Designing a nanobody against a DUF2505 domain protein

The site on this DUF2505 domain-containing protein from Algiphilus poses a mixed chemical problem. A helical surface bearing both oily and charged side chains lies beside a strand and loop with exposed backbone. A binder has to cover the nonpolar parts without stranding polar groups away from water.

Target sequence: MKHSMQSRYPASKAVVLRMFADRAFHERKLTHMGIESFEVLEHSAEDGRFRIKVARDVPVNLPGLKKASGSSRVVHTEDWDLEAGTAAISAEPKGMPLEMWCDARIVDDGDDACVVHYDWEIKASVPVVGRKLEKFVASDMESRAADEVKAGCRFLDDYR

Starting nanobody (VHH): QVQLQQSGGGLVQAGGSLRLSCAASGRGFEGKNMGWFRQAPGKEREFVGGISALDDSTTYADSVRGRFTISRDDAKATVYLQMNSLKPEDTAVYYCATAAFYLPVTEERYYKIWGQGTQVTVSS

Computed backbone of the complex, before any changes:
Amino acid sequence: MKHSMQSRYPASKAVVLRMFADRAFHERKLTHMGIESFEVLEHSAEDGRFRIKVARDVPVNLPGLKKASGSSRVVHTEDWDLEAGTAAISAEPKGMPLEMWCDARIVDDGDDACVVHYDWEIKASVPVVGRKLEKFVASDMESRAADEVKAGCRFLDDYR
Amino acid sequence: QVQLQQSGGGLVQAGGSLRLSCAASGRGFEGKNMGWFRQAPGKEREFVGGISALDDSTTYADSVRGRFTISRDDAKATVYLQMNSLKPEDTAVYYCATAAFYLPVTEERYYKIWGQGTQVTVSS
Repeated sequence: MKHSMQSRYPASKAVVLRMFADRAFHERKLTHMGIESFEVLEHSAEDGRFRIKVARDVPVNLPGLKKASGSSRVVHTEDWDLEAGTAAISAEPKGMPLEMWCDARIVDDGDDACVVHYDWEIKASVPVVGRKLEKFVASDMESRAADEVKAGCRFLDDYR
Repeated sequence: QVQLQQSGGGLVQAGGSLRLSCAASGRGFEGKNMGWFRQAPGKEREFVGGISALDDSTTYADSVRGRFTISRDDAKATVYLQMNSLKPEDTAVYYCATAAFYLPVTEERYYKIWGQGTQVTVSS
């Protein structure tokens, strides 16, 4: 399933990229969103690229999918080309029949704002219910996007 | 962001029935677990029942099982709590709330968006 989303920030592309390319921002965002258990597995910033890999635990209860119920470890990776303002993003919920990838790009919207475009692909490997699961994941992403933008805006002034 | 609007409360005699409604507005009602909670005066808020988005399975607290029924109308973006055989002990403010479809339905801490609450009073 393909799913496109946009998030608007009240700062230039350069400011928002500076924030996204800071490991401390990713950690503070998770804490602000109430995620207390996370681990940075990989982090690098070199040659105009920023890469971060974060694992977090999510309590999971999926009726009818017993093997997927219980705590799930979600591995989230971002790999930014800072000059281009583009990224490859993935999310891998361990033990769930889900694969999620995203191409992201930031575009200026005047002098004091930008829009981040997210082009997601969501693939569920579950017979019968796979499309319903993909739709629900997409809907959950939409619901969380507003909270993620609010969290980003809370720290945005530190990067101006 | 989803917003929840509750209706249907009031005063009823013991043995009577009420139906509470919880209507969602905004995007994202589809694919949400829905829960009903209640808080009696001087008590902690407690789980009443919930409905899973994935398969519409329902779970009830022992104190209401067999008397209360949860249903969902996706076309109207509305969840209902049908309360039958009401007792004075059911007197409380009732709240509906939403959680992500993959989270447990029985635990209050996973519910982020809450309705405003509606009073149910059951007289002897």

Every structure and outcome here is computed rather than measured, with each substitution judged by how a predictive model rates the resulting interface. Numbering runs sequentially along each chain rather than following an antibody scheme. Each round modifies the parent, meaning the best design so far, and is compared with it. Substitutions are always in the binder.

Round 1. S52N, L54V and Y102L together are strongly disfavored by the calculation. In the parent's CDR2, S52 only grazes target P63, while L54 lies against target L62, K132 and F136. In CDR3, Y102 contacts target V58 and makes a backbone-to-backbone hydrogen bond with target N61. The variant has no reliable pose, so its contacts are unknown. Shortening L54 and removing the ring of Y102 could each cost nonpolar contact, but the three changes cannot be separated.

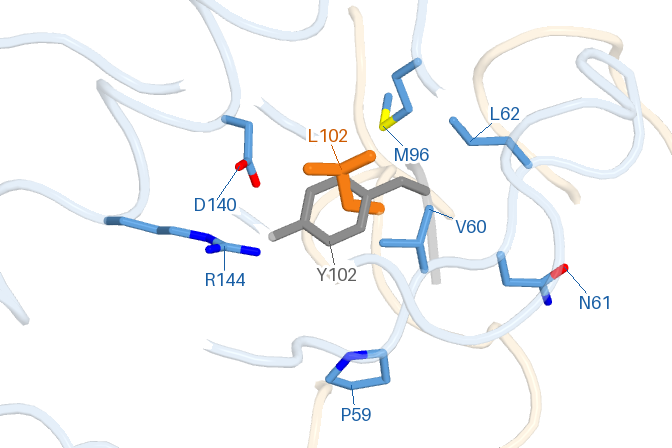
Y102L near target P59, V60, N61 and L62, with the old side chain gray, the new one orange and target residues blue. These views use one predicted model apiece and draw its polar contacts as dashes; the text counts only contacts that most of the models share.

Round 2. With Y102F and L103D in CDR3, predicted binding is much weaker, and the model cannot place the binder with confidence. The parent's L103 rests on target P59, a nonpolar ring that offers no compensation for burying an aspartate's charge. That is a plausible cause, although losing the hydroxyl of Y102 may also matter.

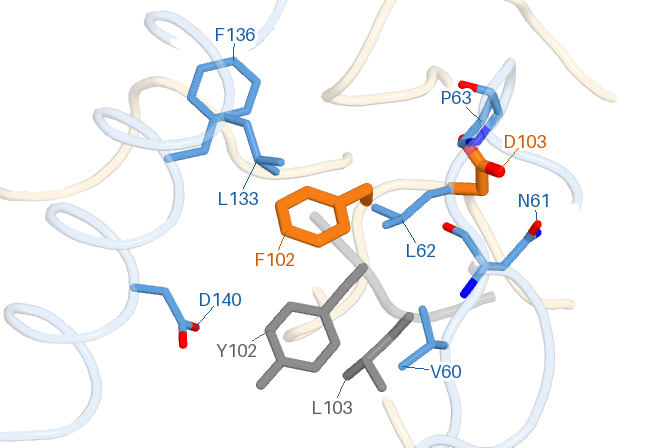
Y102F and L103D overlaid on the parent's pose, with target V60, N61, L62 and P63.

Round 3. The combination of L54P, F101L and L103V underperforms badly in silico, again without a dependable pose. The parent's F101, in CDR3, sits among target L62, L133, F136 and V137, and a leucine would probably fill that space less well. Valine shortens the side chain facing target P59, and proline constrains the backbone where L54 hydrogen-bonds to target K132. Any of these could contribute.

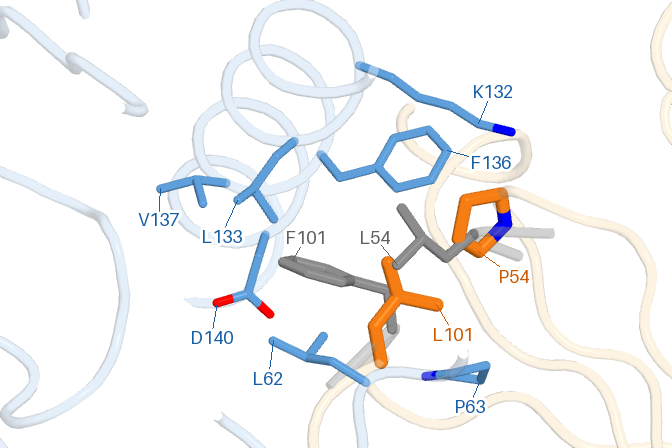
L54P and F101L overlaid on the parent's pose, with target L62, K132, L133, F136 and V137.

Round 4. The CDR1 pair G28N and K32N is predicted to bind far more weakly. In the parent, G28 brushes target S139 and S143, and K32 donates a hydrogen bond to S143. Asparagine may be too short to replace that lysine, or too restrictive to replace the glycine, but no trustworthy pose emerges to settle it.

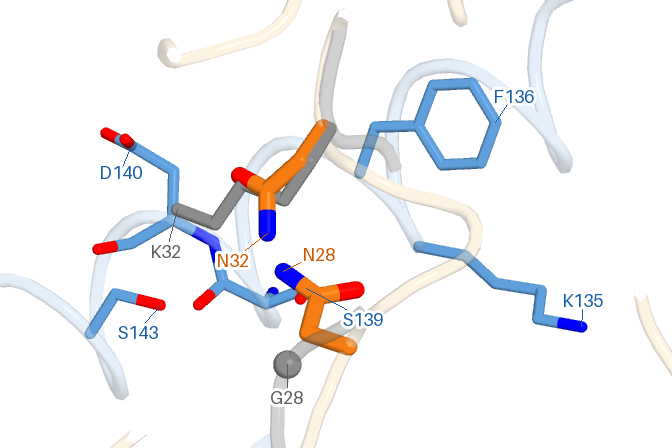
G28N and K32N overlaid on the parent's pose, with target S139, D140 and S143.

Round 5. D55R with Y102H is disfavored by the calculation. Where D55 leaned on target P63, R55 hydrogen-bonds to that residue's backbone and contacts target G64. H102 keeps the backbone bond to target N61 but loses the contact with target V58. The smaller, more polar ring may cost more than the arginine gains, though the charge reversal could itself be unhelpful.

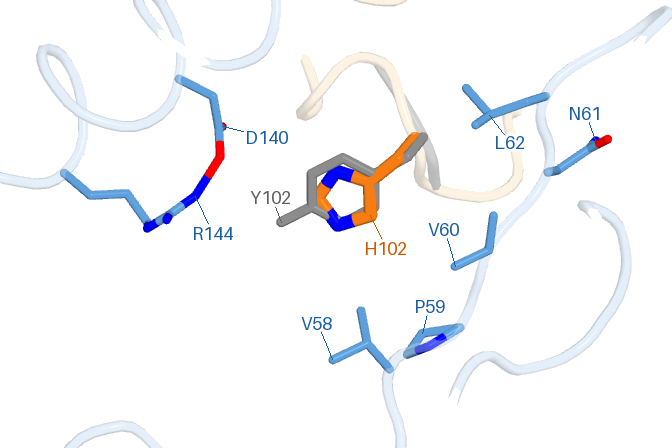
Y102H beside target V58, P59, V60, N61 and L62.

Round 6. G31R, alone in CDR1, gives weaker predicted binding. Glycine hardly reaches target F136, whereas arginine lies against both F136 and S139. Elsewhere, binder E30 loses its backbone hydrogen bond to target S139, and binder K32 loses its bond to target S143. Binder L54 also trades target L62 for P63 and L133. These disturbances seem to outweigh the local gain, and the starting design remains the parent.

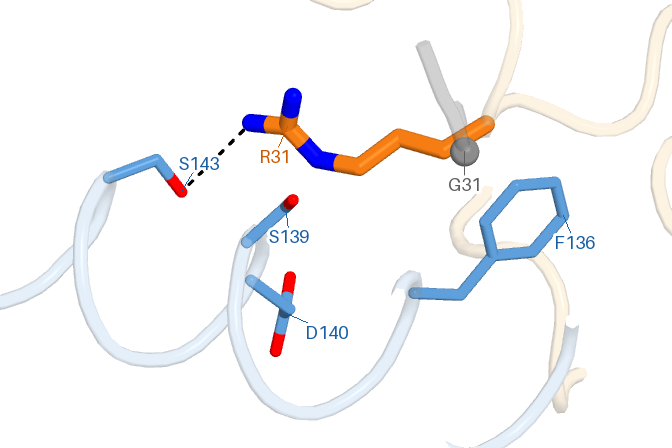
G31R beside target F136, S139, D140 and S143.

Round 7. L54W with D55E is predicted to bind more tightly, and becomes the parent. W54 keeps the leucine's contacts with target L62, K132 and F136, along with the backbone bond to K132. It also reaches target L65, V129 and L133 and hydrogen-bonds to the backbone of target P63, while binder Y102 gains contact with target L62. An indole suits such a site, offering a broad nonpolar face and an NH donor. E55 rests on P63 just as D55 did, so tryptophan is the likelier cause, though it is not tested alone.

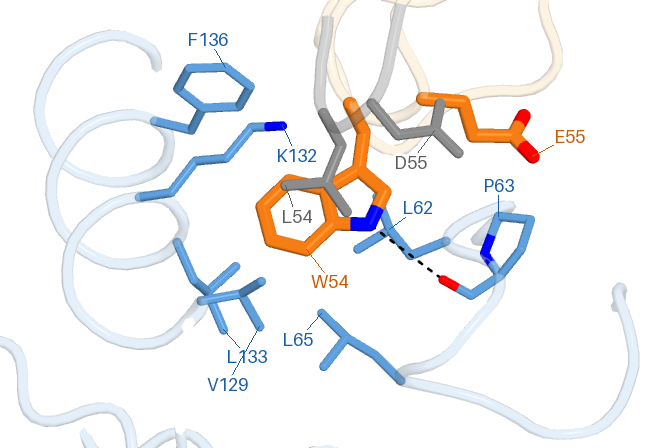
L54W and D55E among target L62, P63, L65, V129, K132, L133 and F136.

Round 8. A100S in CDR3 leaves predicted binding about the same. Alanine only skims target D140, and the serine forms a hydrogen bond with it, while binder A53 loses its packing against target F136. A new hydrogen bond often just replaces one to water, which may explain the lack of gain. The substitution is not kept.

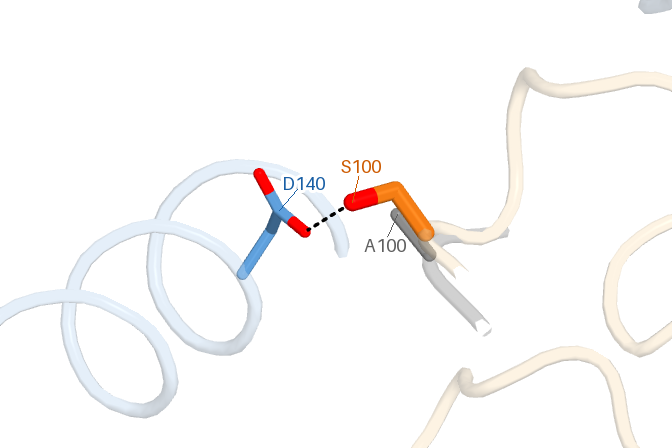
A100S next to target D140.

Round 9. R27K in CDR1 performs on a par with the parent in silico. The arginine has no persistent contact with the target, and the lysine only brushes target E142 and S143. Exchanging one positive side chain for another at the rim changes little, and the parent stays.

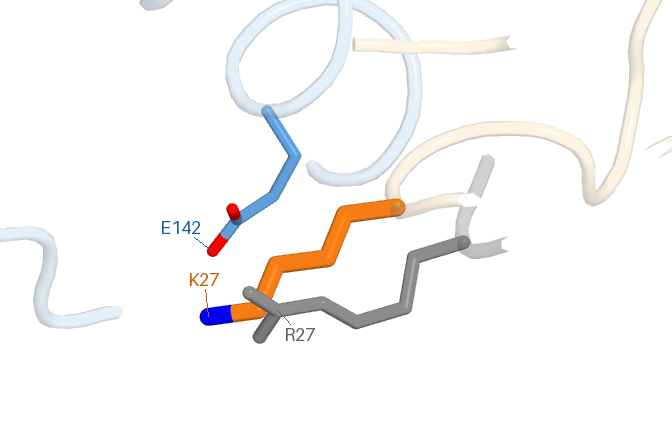
R27K near target E142.

Round 10. G31R, now in the design carrying W54 and E55, is favored by the calculation and is carried forward. As in round 6, arginine lies against target F136 and S139, and binder E30 loses its backbone bond. This time, however, binder K32 keeps its bond to target S143, W54 stays on target L62, and binder F101 gains contact with target D140, although binder A53 eases off F136. Perhaps the altered CDR2 holds the pose well enough to accommodate the arginine. The same substitution can have opposite effects in different parents.

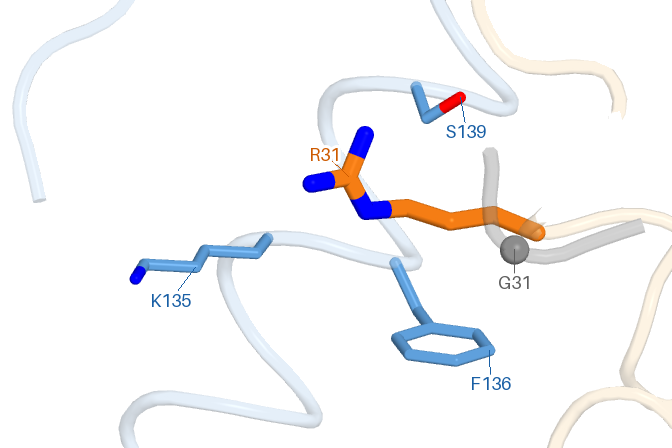
G31R beside target K135, F136 and S139.

Round 11. R31G with Y102L makes predicted binding much weaker, leaving no credible pose. Restoring G31 merely recreates the round 7 design, which has a well-defined pose, so the collapse points to Y102L. The parent's tyrosine covers target V58, V60 and L62 while its backbone pairs with target N61. Leucine has the same backbone groups, suggesting that the side chain helps hold that pairing in place.

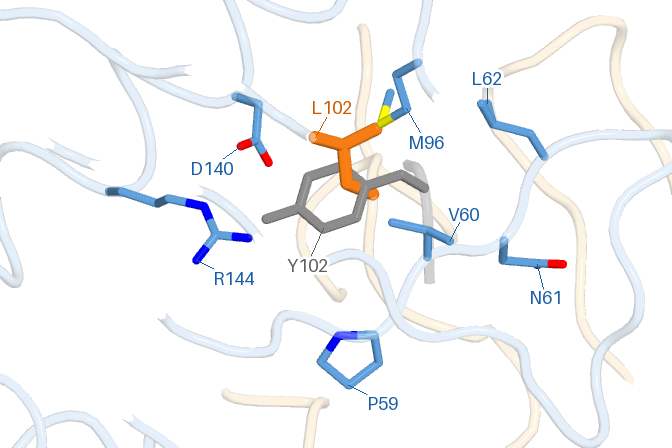
Y102L near target P59, V60, N61 and L62.

Round 12. A53T with E55D underperforms in silico and is set aside. T53 presses on target F136, which alanine only grazed, and D55 contacts target P63 as E55 did. Binder W54 gains packing against P63 and recovers its hydrogen bond to that backbone, which had dropped out in the parent. These apparent gains do not explain the outcome.

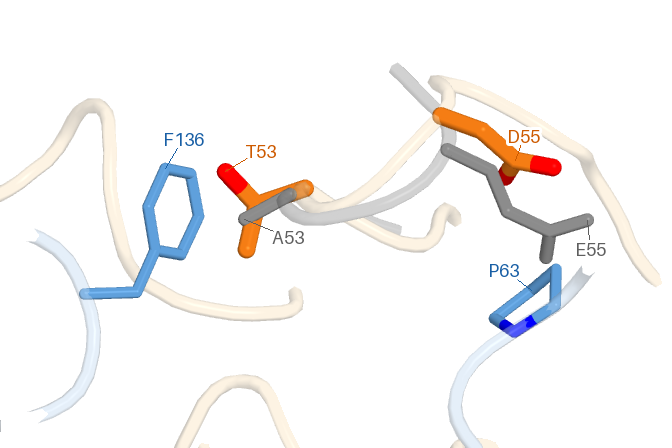
A53T and E55D with target P63 and F136.

Round 13. A53L, W54Y and Y110L are heavily disfavored by the calculation, which finds no convincing pose. Tyrosine may not span the target surface that W54 covers, from L62 and L65 across to V129 and L133. Leucine at 53 could crowd target F136, and Y110L removes a CDR3 ring that lies on target P59. Their individual effects are unresolved.

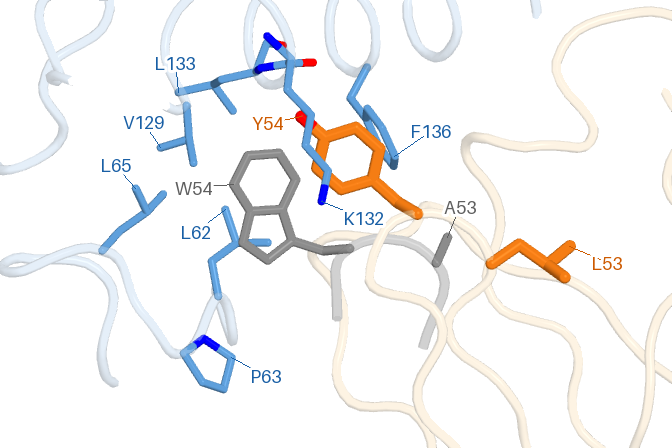
W54Y and A53L overlaid on the parent's pose, with target L62, L65, V129, L133 and F136.

Round 14. With R31F, F101M and Y102E, the design is predicted to bind much more weakly and has no reliable placement. R31F puts a rigid ring where arginine meets target F136 and S139, and F101M replaces the ring nestled against target L133, F136 and V137. Y102E brings a charge to the nonpolar target residues V58, V60 and L62. Given round 11, position 102 is a strong suspect, though not the only one.

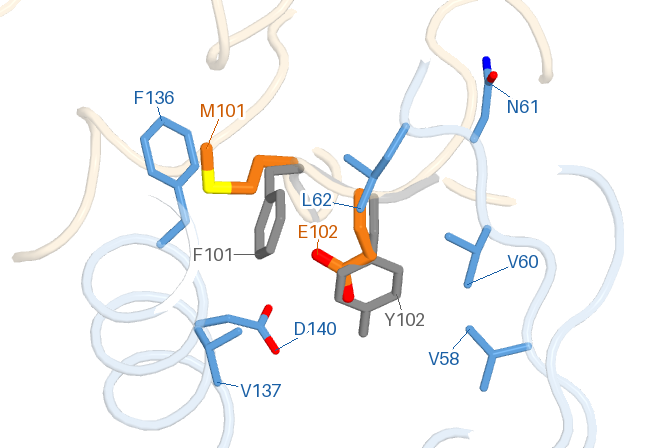
Y102E and F101M overlaid on the parent's pose, with target V58, V60, L62, F136 and V137.

Round 15. R27K, E55D and L103I together outperform the parent in silico and are kept. K27, like the arginine, makes no lasting contact, and D55 touches target P63 more lightly than E55 did. I103 takes over the leucine's contact with target P59. Elsewhere in CDR3, P104 gains target V60 and K112 hydrogen-bonds to the backbone of target M33. The branched isoleucine may seat the loop better, but no variant isolates it.

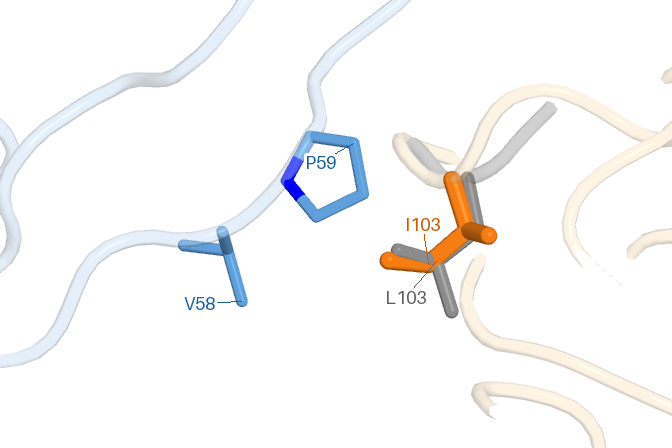
L103I beside target V58 and P59.

The round 15 design is the best overall. It differs from the start by R27K, G31R, L54W and L103I, with position 55 back to aspartate. Its interface is modelled with confidence, and its predicted binding is much stronger than the starting design's.

Final sequence: QVQLQQSGGGLVQAGGSLRLSCAASGKGFERKNMGWFRQAPGKEREFVGGISAWDDSTTYADSVRGRFTISRDDAKATVYLQMNSLKPEDTAVYYCATAAFYIPVTEERYYKIWGQGTQVTVSS

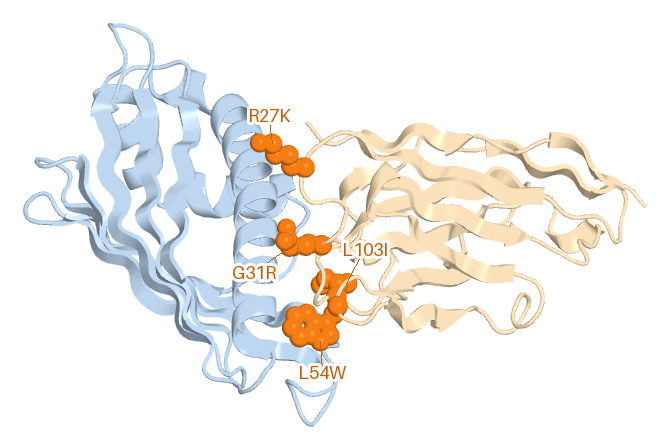
The final complex, with the target pale blue, the binder pale orange and side chains that differ from the start as orange spheres.

For this target, the predictions favor large aromatic side chains on the nonpolar surface between loop and helix. Binder W54 spans target L62, L65, V129, K132, L133 and F136, and binder F101 covers the adjoining patch around target V137. They also favor tyrosine at binder position 102, lying over target V60 and L62 with its backbone paired to N61, while binder I103, P104 and Y110 surround target P59.

At the polar rim, the preferred design has binder K32 bonding to target S143 and binder R31 along target F136 and S139, though R31 helps only after the CDR2 changes. Binder Q1 and K112 add hydrogen bonds to target K150 and the M33 backbone. R27K and A100S make little difference on their own.

The calculations argue against shrinking the side chains at binder positions 54, 101 and 102, or placing acids at 102 and 103. That evidence comes mostly from combined substitutions and is clearest for Y102, where every variant with a replacement is disfavored. An added contact is not in itself a reason to expect tighter binding, so check what each change does to the rest of the interface.